# Design review: a minibinder against a MarR-family regulator

The target was a MarR-family DNA-binding transcriptional regulator from Actinomycetes. The site was mostly helical and rich in arginine, with nonpolar patches and a stretch of the C-terminal tail. All structures and binding effects below were computed, and confirming them would take experiments.

Target sequence: MRQDPDVDEVAEALLSGVGVLVRRVRQLPVQDRLTMPERSVLSRLDRDGPASSAELARAAQITAQSMGATVAGLVGQGLVERRRDPGDGRRVIVSVTTAGLALLDAKRHTRGQQLAHVLTEQFTEREIRQLAAAAPLLERLGRSIPTTP

Starting binder, 94 residues: SNINFSAYESFLLLELADILAEFGEEMGILPDYARELREIFNSEPPDPNAARDVAAEAFHKLSPEDQAMMEDFLYDEIDDLDDFEFLKSVLRSR

Predicted starting complex, target first:
């Protein structure tokens, strides 16, 4: 006789299993040659949009000279670009390029490819279908959890 | 643990511990905190109260430059903006 699943046990199992999955995915190597300050600038531009070097330096709590060097490195790699502000010719606006956006997204794409390899090599077609059916339920479960106190 | 977090909040706080430990290791800073955060994350069961408290304490010890960089690192690691803002507020809590 099969019993209905215990919801408390399911919740605990999901919390544990999702935690393991996310932790292992995060530990997958990402190969890039960016310094941590360069990664920070790219991430900030993705989050907050184009900004002047002065705004970037202030937000990063470093000197304008140090930020200038970081931005120059990113420009030299083709990951950001500088354009003069049309409203103030002394103000230079830094924005991420298509290549910079692709680099930020490549981390997620590489992780997805590695997960697909594990699924292909270690799971049956039935198990893959079960995971595919569960994915939107996990998303809905997560969105249903209140985030405010 | 003396605070009851929701299951999702507990998950996020444990993720924060892992992310901050990785940041400290990559930057070569606060190695005692990075080790403690790794121990919390790998505990069975992990303690989300300890994760929150140690992560906030470690964040407070960072220079303003490293705090800003950590927040950008957190943004890069967390896909959901509401989750990012929640964890950012945890780091900034007193």
């Amino acid at each position: 006789m099969r019993q209905d699943p215990d919801v408390d046990e399911v919740a605990e199992a999901l919390l544990s299993g999702v935690g393991v999955l996310v932790r292992r995915v995060r530990q997958l190597p990402v190969q890039d040659r960016l310094t941590m300050p360069e990664r920070s600038v790219l991430s900030r531009l993705d989050r907050d949009g184009p900004a002047s070097s002065a705004e970037l330096a202030r937000a990063a709590q470093i000197t304008a000279q140090s930020m200038g060097a970081t931005v120059a490195g990113l420009v030299g790699q083709g990951l950001v670009e500088r354009r003069r502000d049309p409203g103030d010719g002394r103000r230079v606006i830094v924005s991420v390029t298509t290549a910079g956006l692709a680099l930020l997204d490549a981390k997620r794409h590489t992780r997805g490819q590695q997960l697909a390899h594990v699924l292909t090599e270690q799971f049956t077609e039935r198990e893959i279908r079960q995971l595919a059916a569960a994915a939107p339920l996990l998303e809905r479960l997560g969105r249903s959890i209140p985030t405010t106190p | 643990s003396n605070i009851n977090f929701s299951a999702y909040e507990s998950f996020l706080l444990l993720e924060l511990a892992d992310i901050l430990a990785e940041f400290g290791e990559e930057m070569g800073i606060l190695p005692d905190y990075a080790r403690e955060l790794r121990e919390i994350f790998n505990s069975e069961p992990p303690d989300p109260n300890a994760a929150r408290d140690v992560a906030a304490e470690a964040f407070h010890k960072l220079s303003p430059e490293d705090q800003a960089m950590m927040e950008d690192f957190l943004y890069d690691e967390i896909d959901d903006l509401d989750d990012f803002e929640f964890l950012k507020s945890v780091l900034r809590s007193r």

The starting binder engaged the site mainly through two helices. Helix 1 ran past target residues V22, R26 and M36, while helix 4 faced S40, R44 and R47 and reached K107 and R111. Each variant was made from, and compared with, the best design so far.

## 1. E26A

Binding to the target after E26A was predicted to be unchanged. In binder helix 1, E26 had rested against target M36. Alanine hardly reached that methionine, but binder F23 gained a contact with it, which may have compensated. The mutation was not kept.

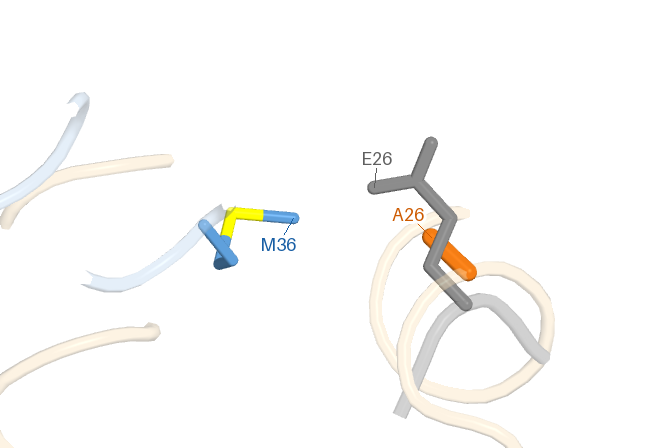
E26A beside target M36, with the old side chain in gray, the new one in orange and the target residue in blue. Throughout, dashed lines are the polar contacts of just the one model drawn; the text goes by what most predictions agree on, which may be fewer bonds.

## 2. E15I

With E15I, predicted affinity rose sharply. In helix 1, E15 had touched target V22 and formed a salt bridge with target R26. Isoleucine lay against both, probably a better match for the valine and the arginine's hydrocarbon stem, while binder E22 took up a salt bridge with R26. Binder Y8 and E9 gained contact with target T147, and binder Y75 lost its hydrogen bond to target D46. This became the best design so far.

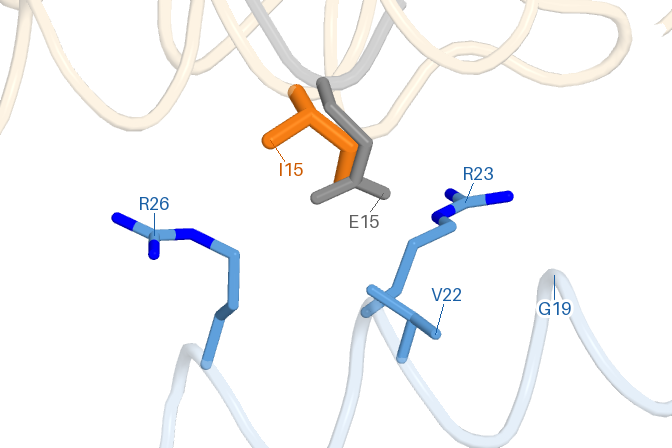
E15I among target G19, V22, R23 and R26.

## 3. D18E

Swapping in D18E gave a weaker predicted binder. The helix 1 aspartate had formed a salt bridge with target R26, whereas glutamate only grazed R26 and Q27, suggesting that the longer side chain misplaced the charge. Binder A7, Y8 and D72 also lost contacts with target L15, T147 and S43, respectively, although binder Y75 regained its hydrogen bond. D18 stayed.

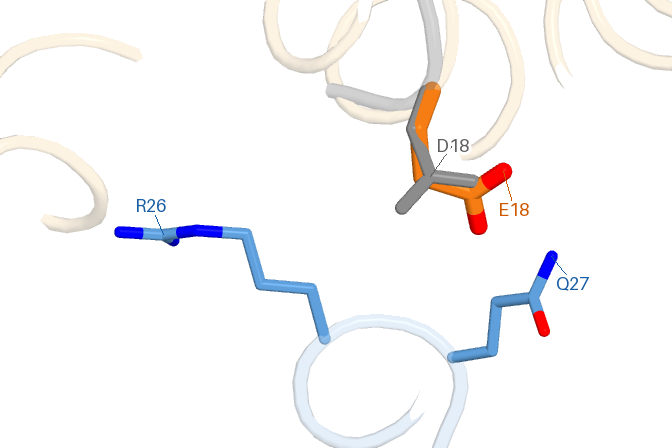
D18E beside target R26 and Q27.

## 4. E65A/D76S

Binding after E65A/D76S was predicted to improve. In helix 4, E65 had leaned on target I62, while D76 had paired with target R39 and touched L104. Both smaller replacements made only glancing contacts. Binder F41 gained contact with target R26, and binder P64 lost contact with target Q61. These changes did not readily explain the gain, and neither mutation was tested alone. Both were carried forward.

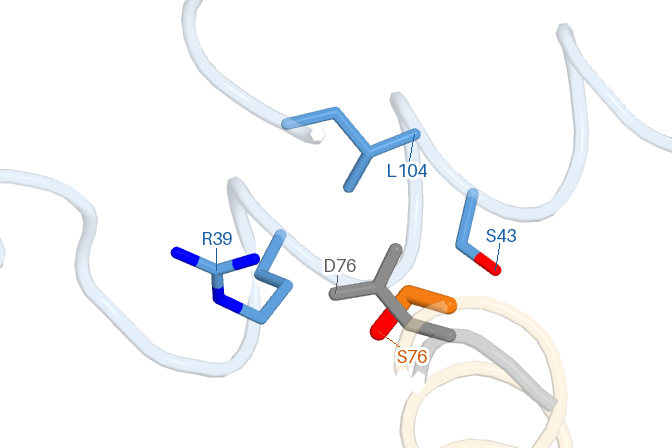
D76S with target R39, S43 and L104.

## 5. N4D

With N4D, computed affinity stayed where it was. This loop position near the binder's N-terminus had no lasting target contact as either residue, so the added charge probably had no partner. The mutation was dropped.

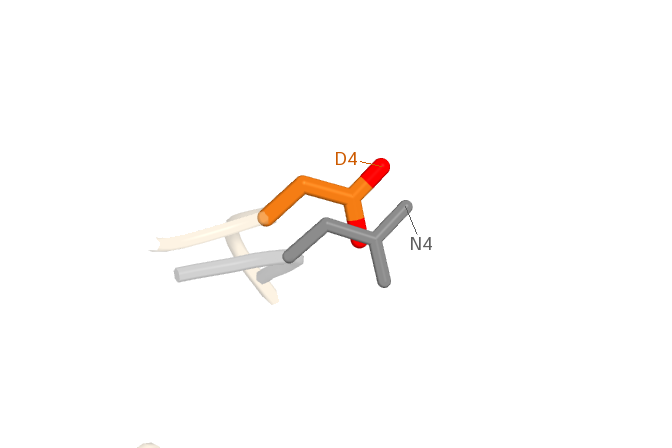
N4D, with no target residue close enough to be drawn.

## 6. D79I

Swapping in D79I left predicted binding level with the best design so far. Binder loop residue D79 had formed a salt bridge with target R108, and isoleucine rested against the same arginine. Nonpolar contact apparently made up for the lost charge pair, and no more. D79I was not kept.

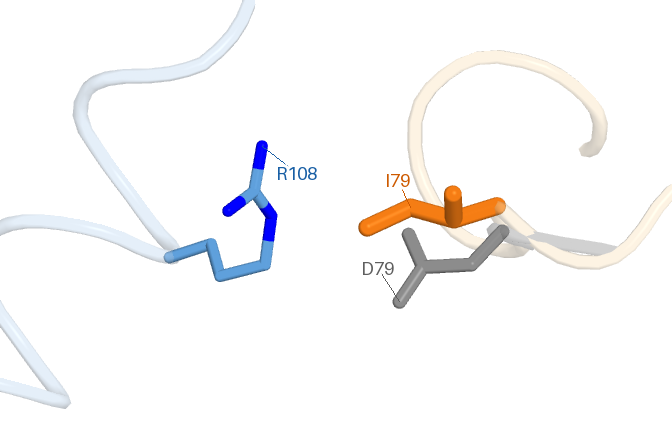
D79I beside target R108.

## 7. E9H

Modelled binding after E9H was essentially unchanged. In helix 1, E9 had only brushed target T147 and T148. Histidine hydrogen-bonded to the backbone of target P146 and lay against T147, while binder Y75 gained contact with target D46. The added contacts brought no evident benefit, and E9 stayed.

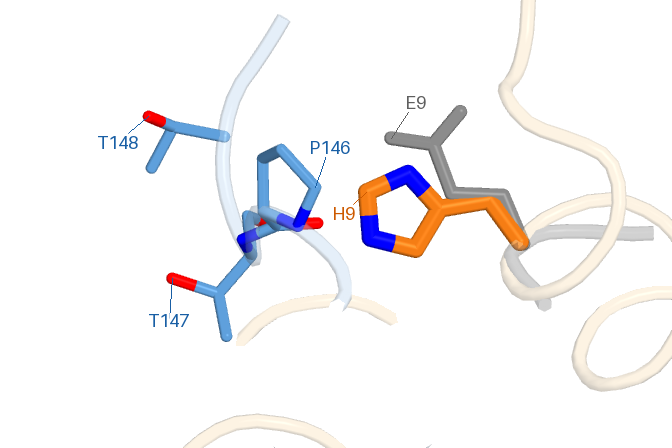
E9H with target P146, T147 and T148.

## 8. D18Y/D72E

With D18Y/D72E, predicted affinity fell steeply, and the binder could not be reliably placed on the target. Binder D18 had paired with target R26. In helix 4, D72 had formed salt bridges with target R44 and R47, a hydrogen bond with S40 and a backbone hydrogen bond with S43. A bulky ring at 18 or a longer acid at 72 could have disrupted these arrangements, but the variant did not separate them. Neither was kept.

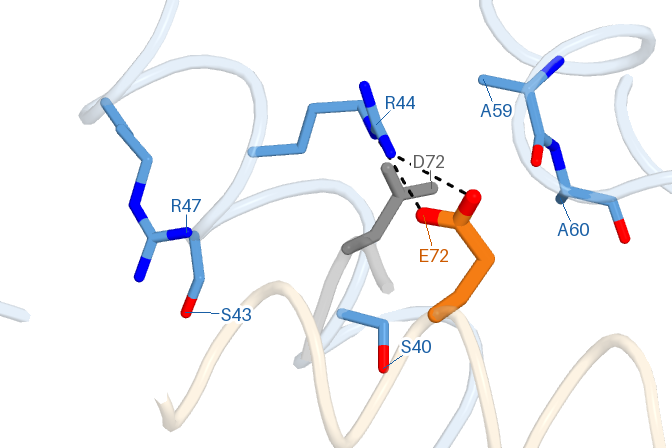
D72E among target S40, S43, R44, R47, A59 and A60.

## 9. Y8L

Swapping in Y8L produced a binder expected to bind about as well as before. The helix 1 tyrosine had lain against target I145, whereas leucine merely skimmed target G142. The ring's contact with the tail therefore seemed to contribute little. The mutation was not adopted.

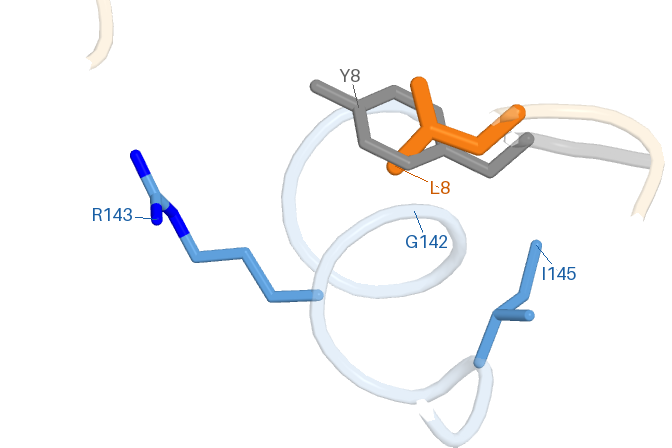
Y8L near target G142, R143 and I145.

## 10. D72E/D80K

Binding after D72E/D80K was predicted to be much weaker, with no dependable model of the complex. D72E lengthened the acid held by target S40, R44 and R47, and D80K reversed a binder loop charge that had paired with target R143. Both variants containing D72E had now fared very poorly, which cast suspicion on it without isolating it. The pair was discarded.

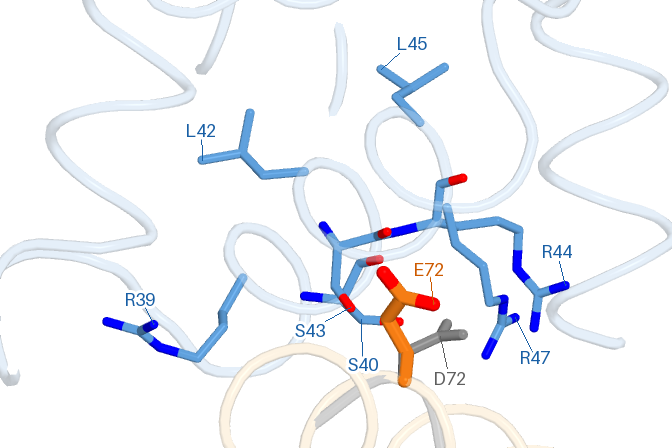
D72E, laid onto the earlier design's pose, with target residues including S40, S43, R44 and R47.

## 11. M27I

With M27I, predicted affinity held steady. At this helix 1 position, methionine and isoleucine both sat against target M36, suggesting that the patch accepted either a flexible or a branched nonpolar side chain. M27 was retained.

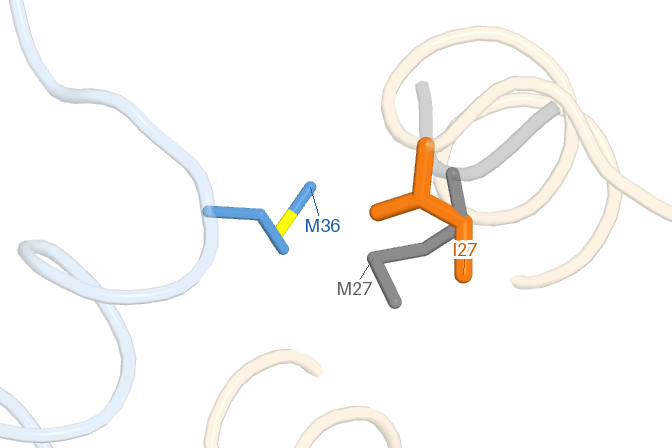
M27I beside target M36.

## 12. A65Q/M69Q

Swapping in A65Q/M69Q weakened predicted binding. In helix 4, Q65 reached target I62, which alanine had scarcely touched. However, M69 had nestled against target M36, P37 and S40, and Q69 kept only faint contact with them. Binder Y75 gained contacts with target S43 and D46. Loss of nonpolar packing at 69 was a plausible cause, though untested alone. Neither mutation was kept.

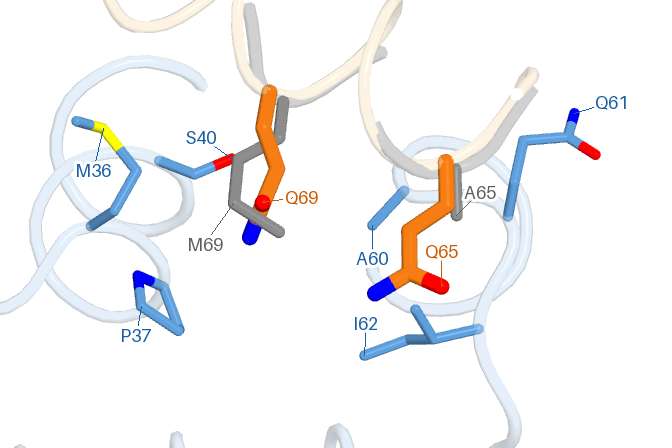
M69Q and A65Q with target M36, P37, S40, A60, Q61 and I62.

## 13. D18N

Computed binding after D18N was about the same. Asparagine stayed against target R26 but gave up the salt bridge, and binder E22 lost its own bridge to that arginine. Since the similarly sized amide was tolerated and the longer glutamate was not, fit seemed to matter more than charge at binder position 18. D18 stayed.

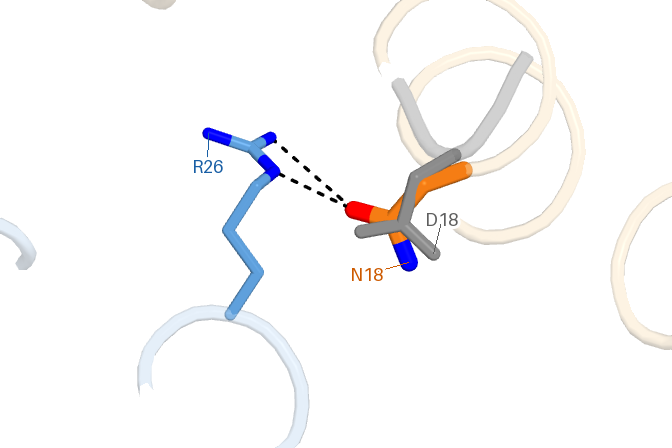
D18N beside target R26.

## 14. E71D

With E71D, modelled affinity showed no real change. This helix 4 residue made only marginal contact with target R47 before and after shortening, so its length probably mattered little. The mutation was set aside.

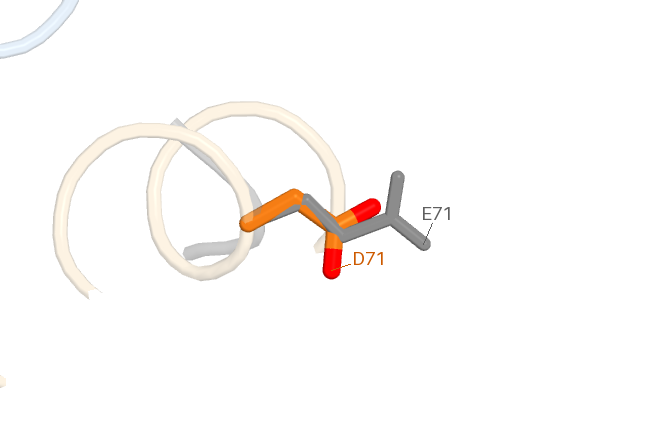
E71D, with no target residue near enough to be drawn.

## 15. D72L

Swapping in D72L gave a far weaker predicted binder, with no reliable bound arrangement. Leucine is branched like aspartate but cannot form its salt bridges to target R44 and R47 or its side-chain hydrogen bond to S40. This single mutation isolated binder position 72 and suggested that its polar network anchored the interface. D72 was retained.

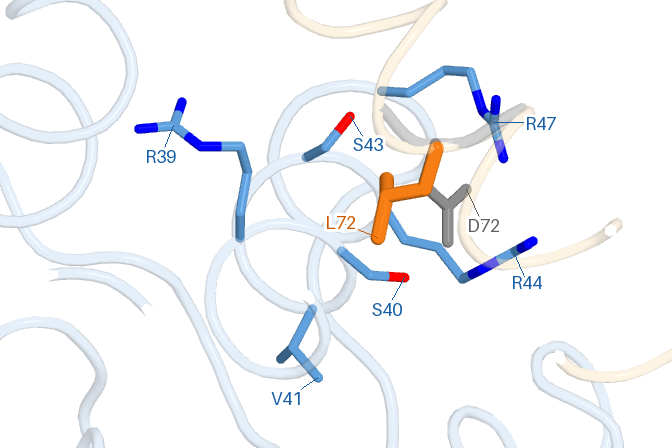
D72L, laid onto the earlier design's pose, with target R39, S40, V41, S43, R44 and R47.

## 16. D79K

Binding after D79K was predicted to improve. The binder loop exchanged its salt bridge with target R108 for bridges to target D46 and D105. Binder S76 also gained a backbone hydrogen bond with target S43, and binder E9 a contact with target T148. Because isoleucine here had made no difference, the benefit probably came from reaching the target's acids more than from removing the aspartate. This became the best design so far.

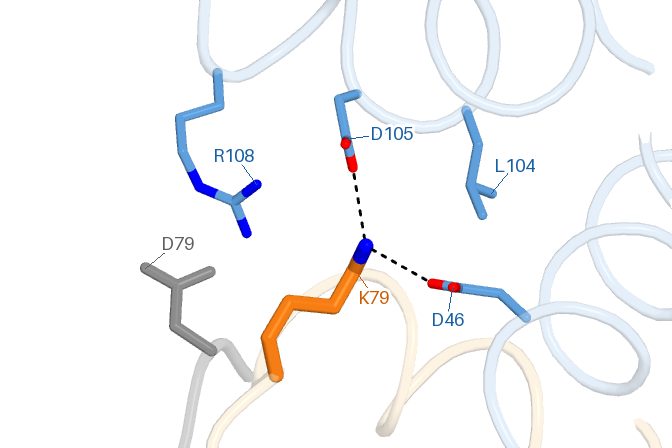
D79K with target D46, L104, D105 and R108.

## 17. E77Y/K79Q

With E77Y/K79Q, predicted affinity dropped sharply. In helix 4, E77 had formed salt bridges with target R26, K107 and R111. Tyrosine lay against R26 and hydrogen-bonded to K107 but offered no countercharge. Binder Q79 lost the lysine's salt bridges and only grazed target D46 and R108, while binder E9 and S76 also lost contacts. Neutralizing either position could have contributed, and neither mutation was kept.

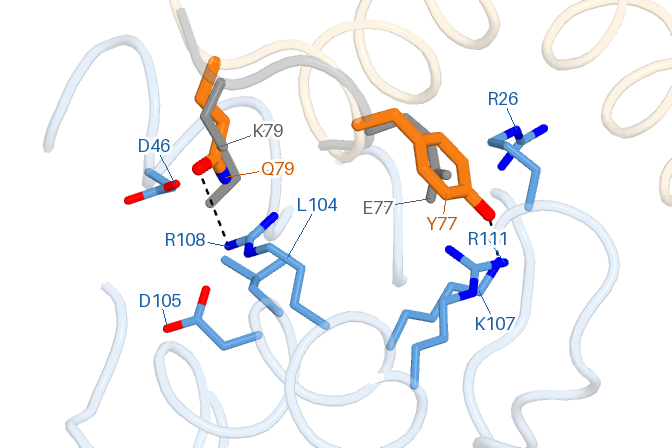
E77Y and K79Q with target R26, D46, L104, D105, K107, R108 and R111.

## The final design and the target's preferences

The best design overall carried E15I/E65A/D76S/D79K. It was predicted to bind far better than the start, and its interface was modelled with confidence.

Final sequence: SNINFSAYESFLLLILADILAEFGEEMGILPDYARELREIFNSEPPDPNAARDVAAEAFHKLSPADQAMMEDFLYSEIKDLDDFEFLKSVLRSR

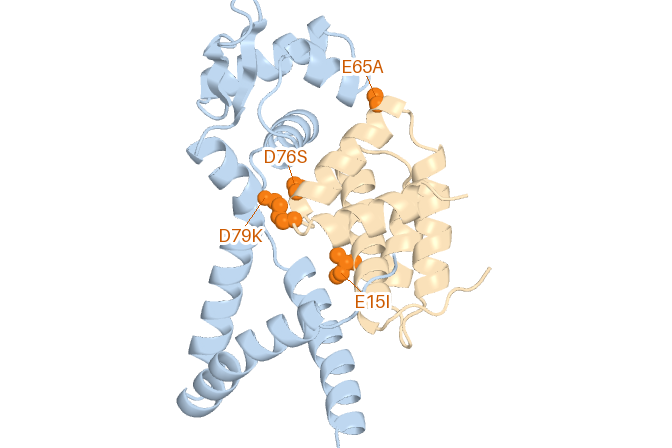
The final complex, with the target in pale blue, the binder in pale orange and side chains that differ from the start as orange spheres.

The predictions favored charges matched to their local partners. The clearest case was aspartate at binder position 72, facing target S40, R44 and R47. Glutamate at 77 also appeared worth preserving for target R26, K107 and R111, although it was changed only in a pair. Despite the site's many arginines, lysine was preferred at binder position 79, where it reached target D46 and D105.

The predictions also favored nonpolar packing, above all isoleucine at binder position 15 against target V22 and R26, and probably methionine at 69 against target M36 and P37. Binder position 27 accepted methionine or isoleucine, position 18 suited a short aspartate or asparagine, and small residues at 65 and 76 were favored together. The single mutations tried at binder positions 4, 8, 9, 26 and 71 made little difference.

The predictions argued against leucine at binder position 72 and a longer acid at 18. With less certainty, because the evidence came from paired mutations, they also argued against lengthening D72, making 69 polar, or removing the charges at 77 and 79 together.